Interviewer: The target is a Flavobacteriales phospholipase/carboxylesterase/thioesterase domain-containing protein: MNKLPFFYIHRKSNLIDTPSPLLIMVHGYGSNENDLFSFAKALPDELTIISIRGDVDIQGIGFGWYDITMNLNGDKIYDIPKAIQSRDKVANCIDRCIDIFNIDKDNVTLMGFSQGSILINAVALTYPEKVKNIISLSGAIDPSIINLSKKSLKNLSFYISHGTLDEVLPFDLSKRSLKFLDENNLNYVFEDFPIGHGVSPENIKSMLNWIVKRLA

The starting design is a 66-residue minibinder: MVTEEEVFKNFDEVMEKIGEVKGEPFSEERKEKILKRLKEDPTFRKIFVFYFGLLLKYKNKAVFLL

Folding the sequences together gives this model.
């Protein structure tokens, strides 16, 4: 198999003839592969960066990984079966990247925002042997799409950030996510910022400092 | 929270900002089709206002992650 299961864009590693660490970017609902990739120039040059596009067309506006609708009360309804399929498809994408891009298979980072963050957390917790670092921006741990692995979770390290004023995924979701991580003895760093649903320059700087240390 | 009224009033601005995230602008024809659907489909309208209406609050591309 010589291609990825998603449309993608790519930044090559500066490493020559040496397996590189991999970073896969997973965008939010209604966005695309260009969004998080705007940070690529600031990320460590040794990374092979792959930014993938969700396969759900959000009404011609952008892309997602699973659909979201609302009931009459304003409650969000998620397409859980599709989210599980997308979780597994991203896990397969990791394997394809390793086959194609001369990747150090023990040094895979997933980076996601919002819906993408929720999805990559599920990938890592279901398939911990495939992932080392998780950069979870303005997301959550959603047990409904996780098949929590019986394998060791000790190799996982999470960077988690959230806006205290987030109107899309309320800040209290981060507290529940941290409780889940604590209960499962997972390694994480948590940062909050006085912003809404997004990633501020200070948030980006904090995340960059973290991943630089993780790759050193 | 951005209202439906604010999104309709500022529809061109919302679409311009989505186009910036996507890396290409929407044609006028596509904007008209989306606007018609916003008026006709209450479920689509609620989702659009909730997720894309936030773009009216943000001035910086790095803060506009969707």
């Amino acid at each position: 198999m010589n291609k990825l299961p998603f449309f993608y864009i790519h930044r090559k590693s500066n490493l020559i003839d040496t397996p590189s660490p991999l970073l896969i970017m997973v965008h939010g609902y209604g966005s695309n592969e260009n969004d998080l990739f705007s940070f690529a120039k600031a990320l460590p040059d040794e990374l092979t960066i792959i930014s993938i596009r969700g396969d759900v067309d959000i009404q011609g506006i952008g892309f997602g990984w699973y659909d979201i609708t609302m009931n009459l009360n304003g409650d969000k309804i998620y397409d859980i079966p599709k989210a599980i399929q997308s979780r597994d498809k991203v896990a397969n994408c990791i394997d394809r990247c390793i086959d194609i891009f001369n990747i150090d298979k023990d040094n895979v980072t997933l980076m996601g925002f919002s819906q993408g963050s929720i999805l990559i957390n599920a990938v890592a917790l279901t398939y911990p042997e495939k992932v080392k670092n998780i950069i979870s921006l303005s997301g959550a741990i959603d047990p409904s799409i996780i098949n929590l692995s019986k394998k060791s979770l000790k190799n996982l390290s999470f960077y988690i950030s959230h806006g205290t004023l987030d109107e899309v995924l309320p800040f209290d979701l981060s507290k529940r996510s941290l409780k889940f991580l604590d209960e499962n003895n997972l390694n994480y760093v948590f940062e909050d910022f006085p912003i809404g649903h997004g990633v501020s320059p200070e948030n980006i700087k904090s995340m960059l400092n973290w991943i630089v240390k993780r790759l050193a | 929270m951005v209202t439906e009224e604010e999104v309709f009033k500022n529809f061109d601005e919302v679409m311009e900002k989505i186009g910036e995230v996507k890396g290409e602008p929407f044609s006028e024809e596509r904007k008209e089709k989306i606007l018609k659907r916003l008026k006709e489909d209450p479920t689509f309208r609620k989702i659009f206002v909730f997720y894309f209406g936030l773009l009216l609050k943000y001035k910086n591309k790095a803060v506009f992650l969707l």

Where do they meet?

Designer: The site includes the target's loops around Tyr29, Ile61, Val168 and His197, and a strand carrying Ile68 to Met70. The binder covers it with its third helix, parts of the other two, and its loops. Every structure and binding outcome here is computed, not measured.

Interviewer: With that design as the baseline, what does F48Y do?

Designer: Predicted binding is much weaker. Phe48, in the binder's third helix, rests against the target's Ile61. With tyrosine the model finds no reliable placement for the binder, perhaps because a hydroxyl suits this greasy contact poorly.

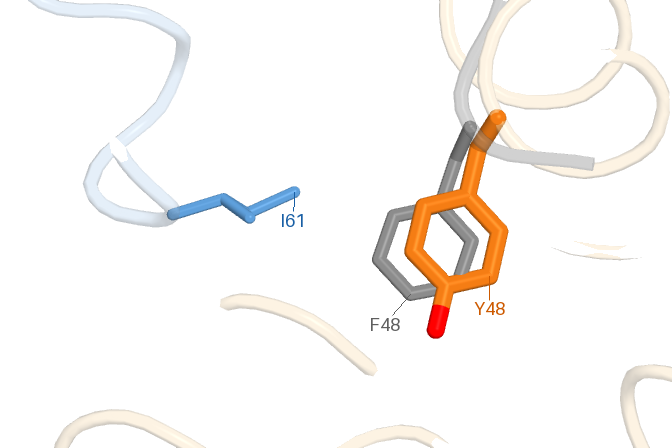
F48Y beside the target's Ile61, with the old side chain gray, the new one orange and target residues blue. Only one of the repeated predictions is pictured each time, with dashes for its possible hydrogen bonds; some don't hold up in repeat predictions, and the text doesn't count them.

Interviewer: And T43Y, in the same helix?

Designer: That variant is less likely to bind, by the model. Thr43 only grazes the target's Thr69 and Met70. The tyrosine complex is too uncertain to interpret, though the ring may be too bulky.

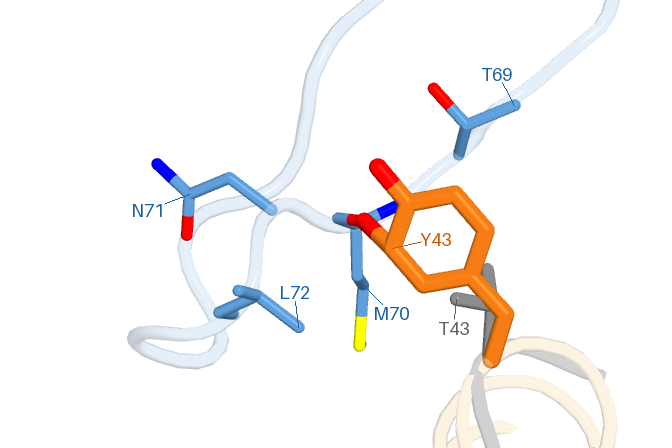
T43Y with the target's Thr69, Met70, Asn71 and Leu72.

Interviewer: What about K22Q, in the first helix?

Designer: Predicted binding is stronger, so this becomes the baseline. Lys22 lies against the target's Ile61, and its backbone hydrogen-bonds to Asn32 and Asn34. Glutamine keeps those bonds and adds others to the backbone of the target's Gly30 and Ile61, probably helped by an amide that can both donate and accept. The binder's Ile34 also reaches Ile61.

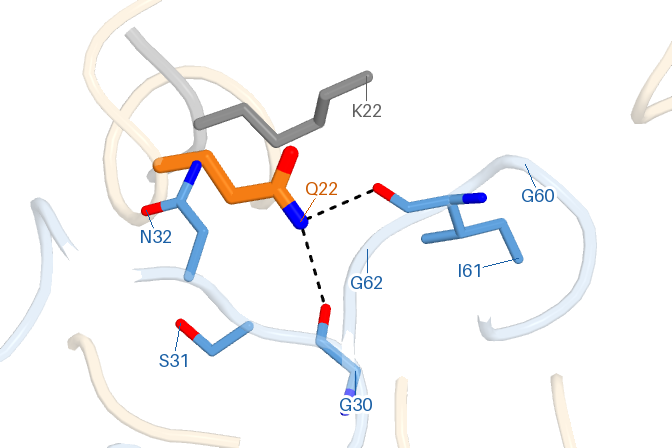
K22Q amid the target's Gly30 to Asn32 and Gly60 to Gly62.

Interviewer: How does R37N fare, in the second helix?

Designer: By the model it is more likely to bind, and it carries forward. Arg37 hydrogen-bonds to the target's Gln59, which asparagine hardly reaches. However, the binder's Asp41 now bonds to Gln59, while its Thr43 and Phe44 settle against the target's Met70 and Ile58, respectively. A shorter side chain may let these neighbours fit better.

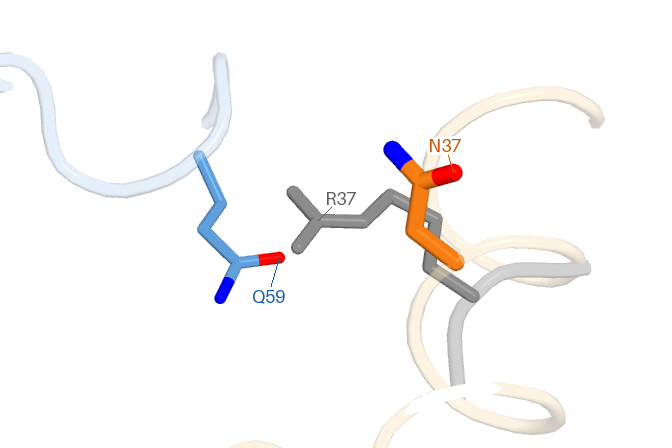
R37N near the target's Gln59.

Interviewer: What happens with the reversal, Q22K?

Designer: Predicted binding weakens, so glutamine stays. Lysine loses the hydrogen bonds to the backbone of the target's Gly30 and Ile61, supporting their importance. A new bond from the binder's Tyr51 to the target's Lys76 apparently cannot compensate.

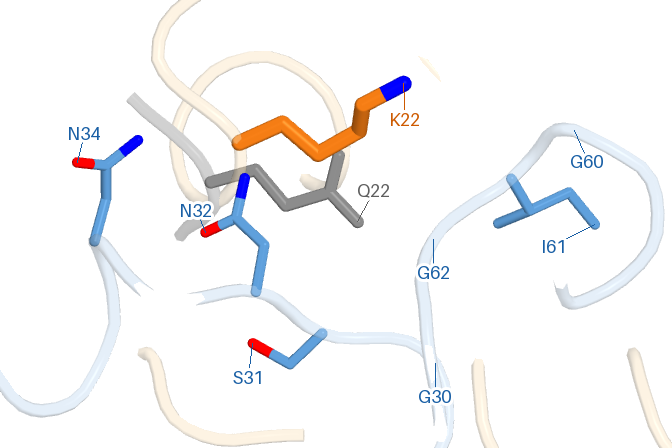
Q22K with the target's Gly30, Asn32, Asn34 and Ile61.

Interviewer: And V63Y, in the binder's tail?

Designer: This gives stronger predicted binding and joins the baseline. Valine just brushes the target's His197, whereas tyrosine lies against Ile195. That added nonpolar contact seems to outweigh a lost backbone hydrogen bond between the binder's Leu66 and the target's Tyr29.

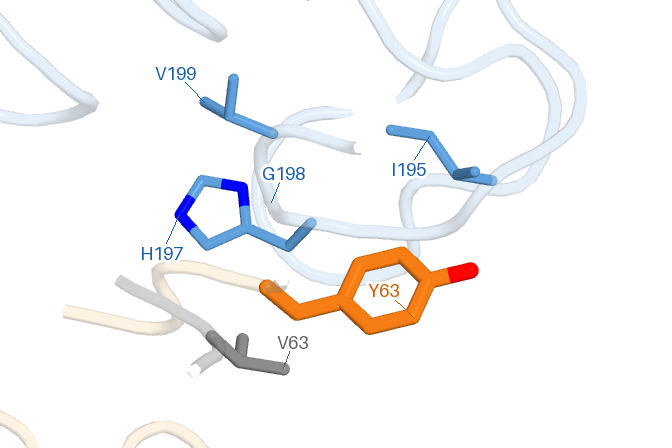
V63Y with the target's Ile195 and His197 to Val199.

Interviewer: What does R30M do, in the second helix?

Designer: It makes binding less likely, by the model, and is dropped. Arg30 hydrogen-bonds to the backbone of the target's Gly60. Methionine has no comparable donor and keeps no consistent contact, which likely explains the loss.

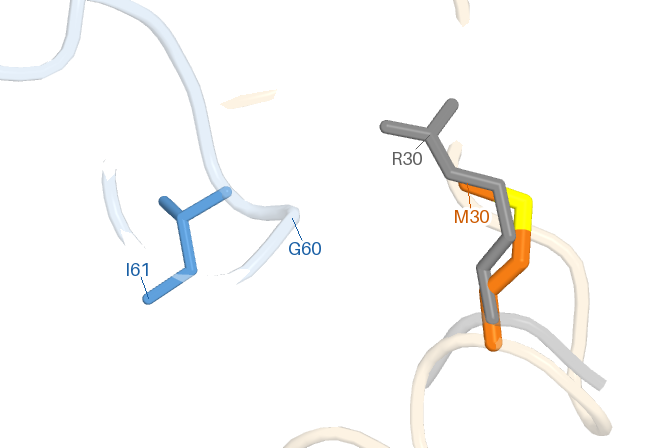
R30M beside the target's Gly60 and Ile61.

Interviewer: How about L66H, at the binder's last residue?

Designer: Predicted binding is weaker, so leucine remains. It nestles against the target's Ser31, while histidine gives that up and makes a backbone hydrogen bond to Ser114. The polar ring may fit less well there.

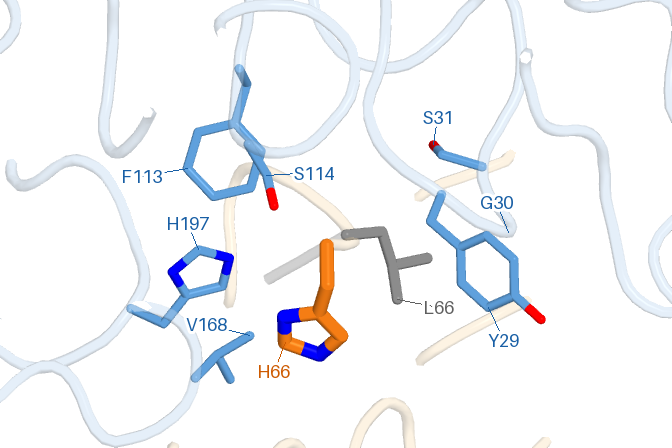
L66H with the target's Tyr29 to Ser31, Phe113 and Ser114.

Interviewer: And V21N, in the first helix?

Designer: The model rates it less likely to bind, and valine stays. Val21 sits against the target's Asp35; asparagine only skims Asn32, Asn34 and Asp35. The binder's Met1 and Leu66 also lose their packing against the target's Glu167 and Ser31, respectively. A snug fit seems more useful here than polarity.

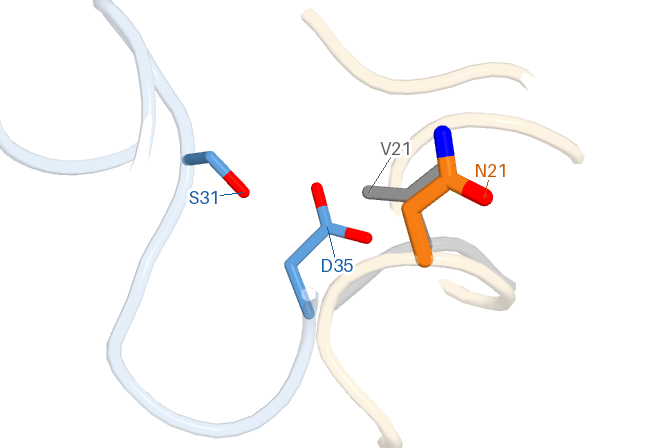
V21N near the target's Ser31 and Asp35.

Interviewer: What comes of Y58K, just past the third helix?

Designer: Predicted binding is essentially unchanged, as is the baseline. Tyrosine leans on the target's Gly196, while lysine hydrogen-bonds to the backbone of His197, and the binder's Tyr63 picks up the target's Ser200. It looks like an even trade.

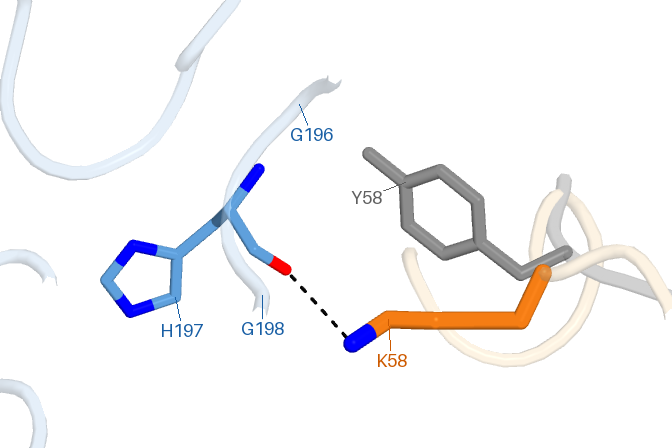
Y58K with the target's Gly196, His197 and Gly198.

Interviewer: And F44Y, in the third helix?

Designer: It is far less likely to bind, by the model, and is discarded. Phe44 contacts the target's Ile58, Gln59 and Ile61. Tyrosine loses Ile58, while the binder gains contacts with the target's Met70 and Ser200. Those shifts hardly explain so large a drop; burying an unpaired hydroxyl might.

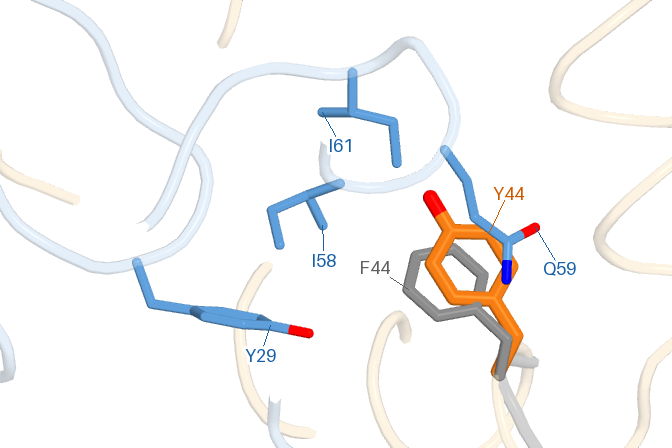
F44Y with the target's Tyr29, Ile58, Gln59 and Ile61.

Interviewer: What about F26T, in the loop after the first helix?

Designer: Weaker predicted binding follows, so phenylalanine stays. Its ring covers the target's Ile61, whereas the smaller threonine makes no lasting contact. The binder's Arg30 gains a hydrogen bond to Ile61's backbone, seemingly too little to replace that cover.

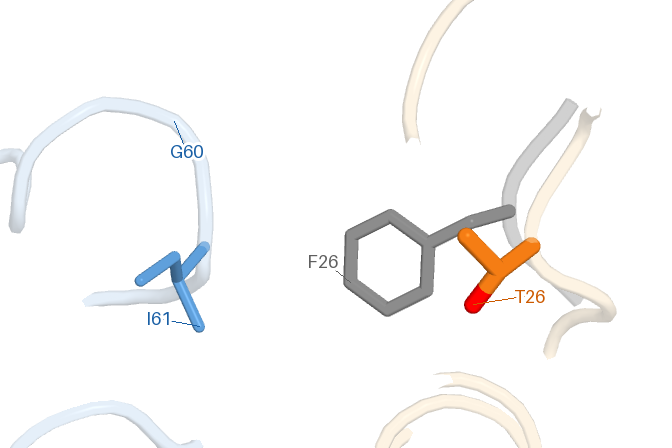
F26T beside the target's Gly60 and Ile61.

Interviewer: What does N37S change?

Designer: The variant is about as likely to bind, by the model, so the baseline keeps asparagine. Serine hydrogen-bonds to the target's Gln59, which asparagine merely grazes, and the binder's Tyr63 meets the target's Ser200. Since arginine also bonds to Gln59, shortness may matter more here than that bond.

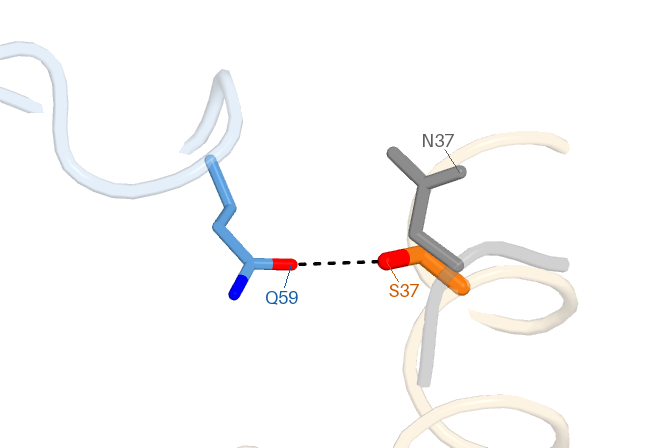
N37S near the target's Gln59.

Interviewer: And L54Y, in the third helix?

Designer: Predicted binding strengthens, making this the baseline. Leucine touches the target's His197, while tyrosine spans both His197 and Val168. The binder's Phe52, Tyr58 and Tyr63 also gain contacts with the target's Tyr29, Gly196 and Ser200, respectively. The broader ring plausibly fills the space better.

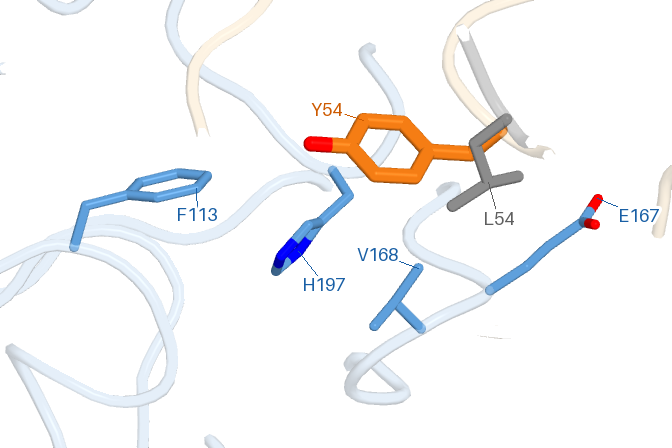
L54Y with the target's Phe113, Glu167, Val168 and His197.

Interviewer: How does A62E fare, in the tail?

Designer: Predicted binding holds about level, and the edit is not kept. Alanine lightly touches the target's Val199 to Pro201 and Ile204. Glutamate lies against Pro201 but forms no salt bridge, which may be why it adds little.

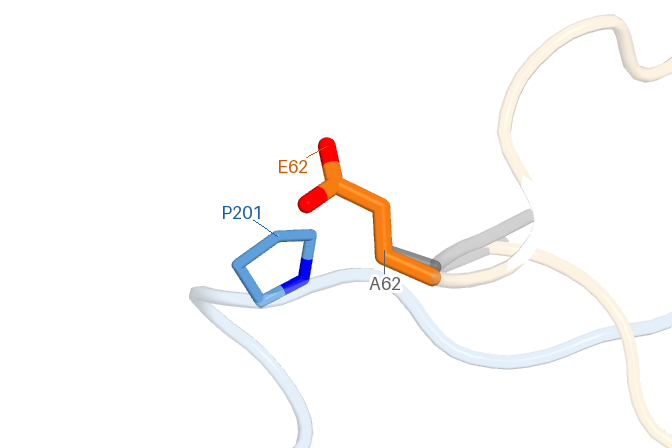
A62E beside the target's Pro201.

Interviewer: And L66Y?

Designer: By the model, binding is less likely, so leucine stays. Leu66 touches the target's Ser31 and makes backbone hydrogen bonds with Gly28 and Asp35. Tyrosine exchanges these for contact with Gly30, and the binder's Phe52 and Tyr63 lose the target's Tyr29 and Ile195, respectively. As with histidine, a ring seems to unsettle the tail.

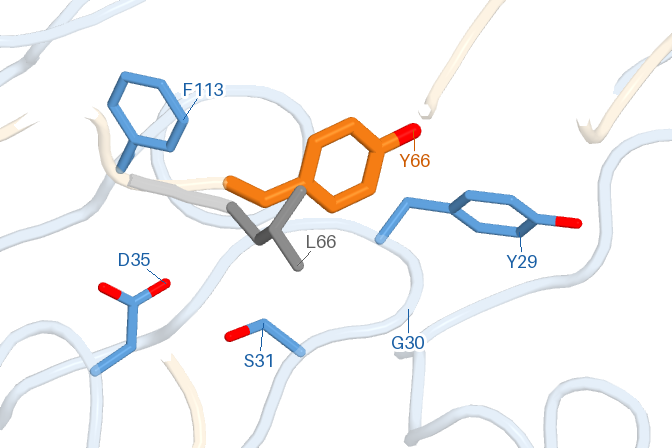
L66Y with the target's Tyr29 to Ser31, Asp35 and Phe113.

Interviewer: Which design comes out best overall?

Designer: The one carrying K22Q/R37N/L54Y/V63Y, with much stronger predicted binding than the start and a confidently modelled interface: MVTEEEVFKNFDEVMEKIGEVQGEPFSEERKEKILKNLKEDPTFRKIFVFYFGYLLKYKNKAYFLL

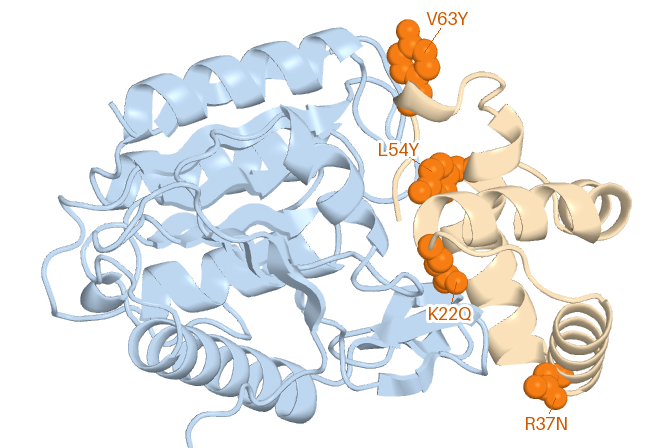
The whole final complex, target pale blue and binder pale orange, with side chains that differ from the start as orange spheres.

Interviewer: So what does this target want from a binder?

Designer: The predictions favor nonpolar cover around the target's Ile61, from phenylalanines at binder positions 26, 44 and 48. They favor hydrogen bonds to the nearby target backbone from the binder's Gln22 and Arg30, and a short polar residue at 37. Tyrosine suits binder position 54, against the target's Val168 and His197, and position 63, against Ile195. The binder's Ile47, Phe50, Tyr51 and Phe52 also line the interface, and its Lys57 pairs with the target's Glu167, though no variant tests them. Binder positions 58 and 62 tolerate the charged replacements tried.

The predictions argue most strongly against adding a hydroxyl to the binder's Phe44 or Phe48. They also discourage shrinking Phe26, putting tyrosine at 43, swapping Val21 for asparagine, or replacing Leu66 with a ring.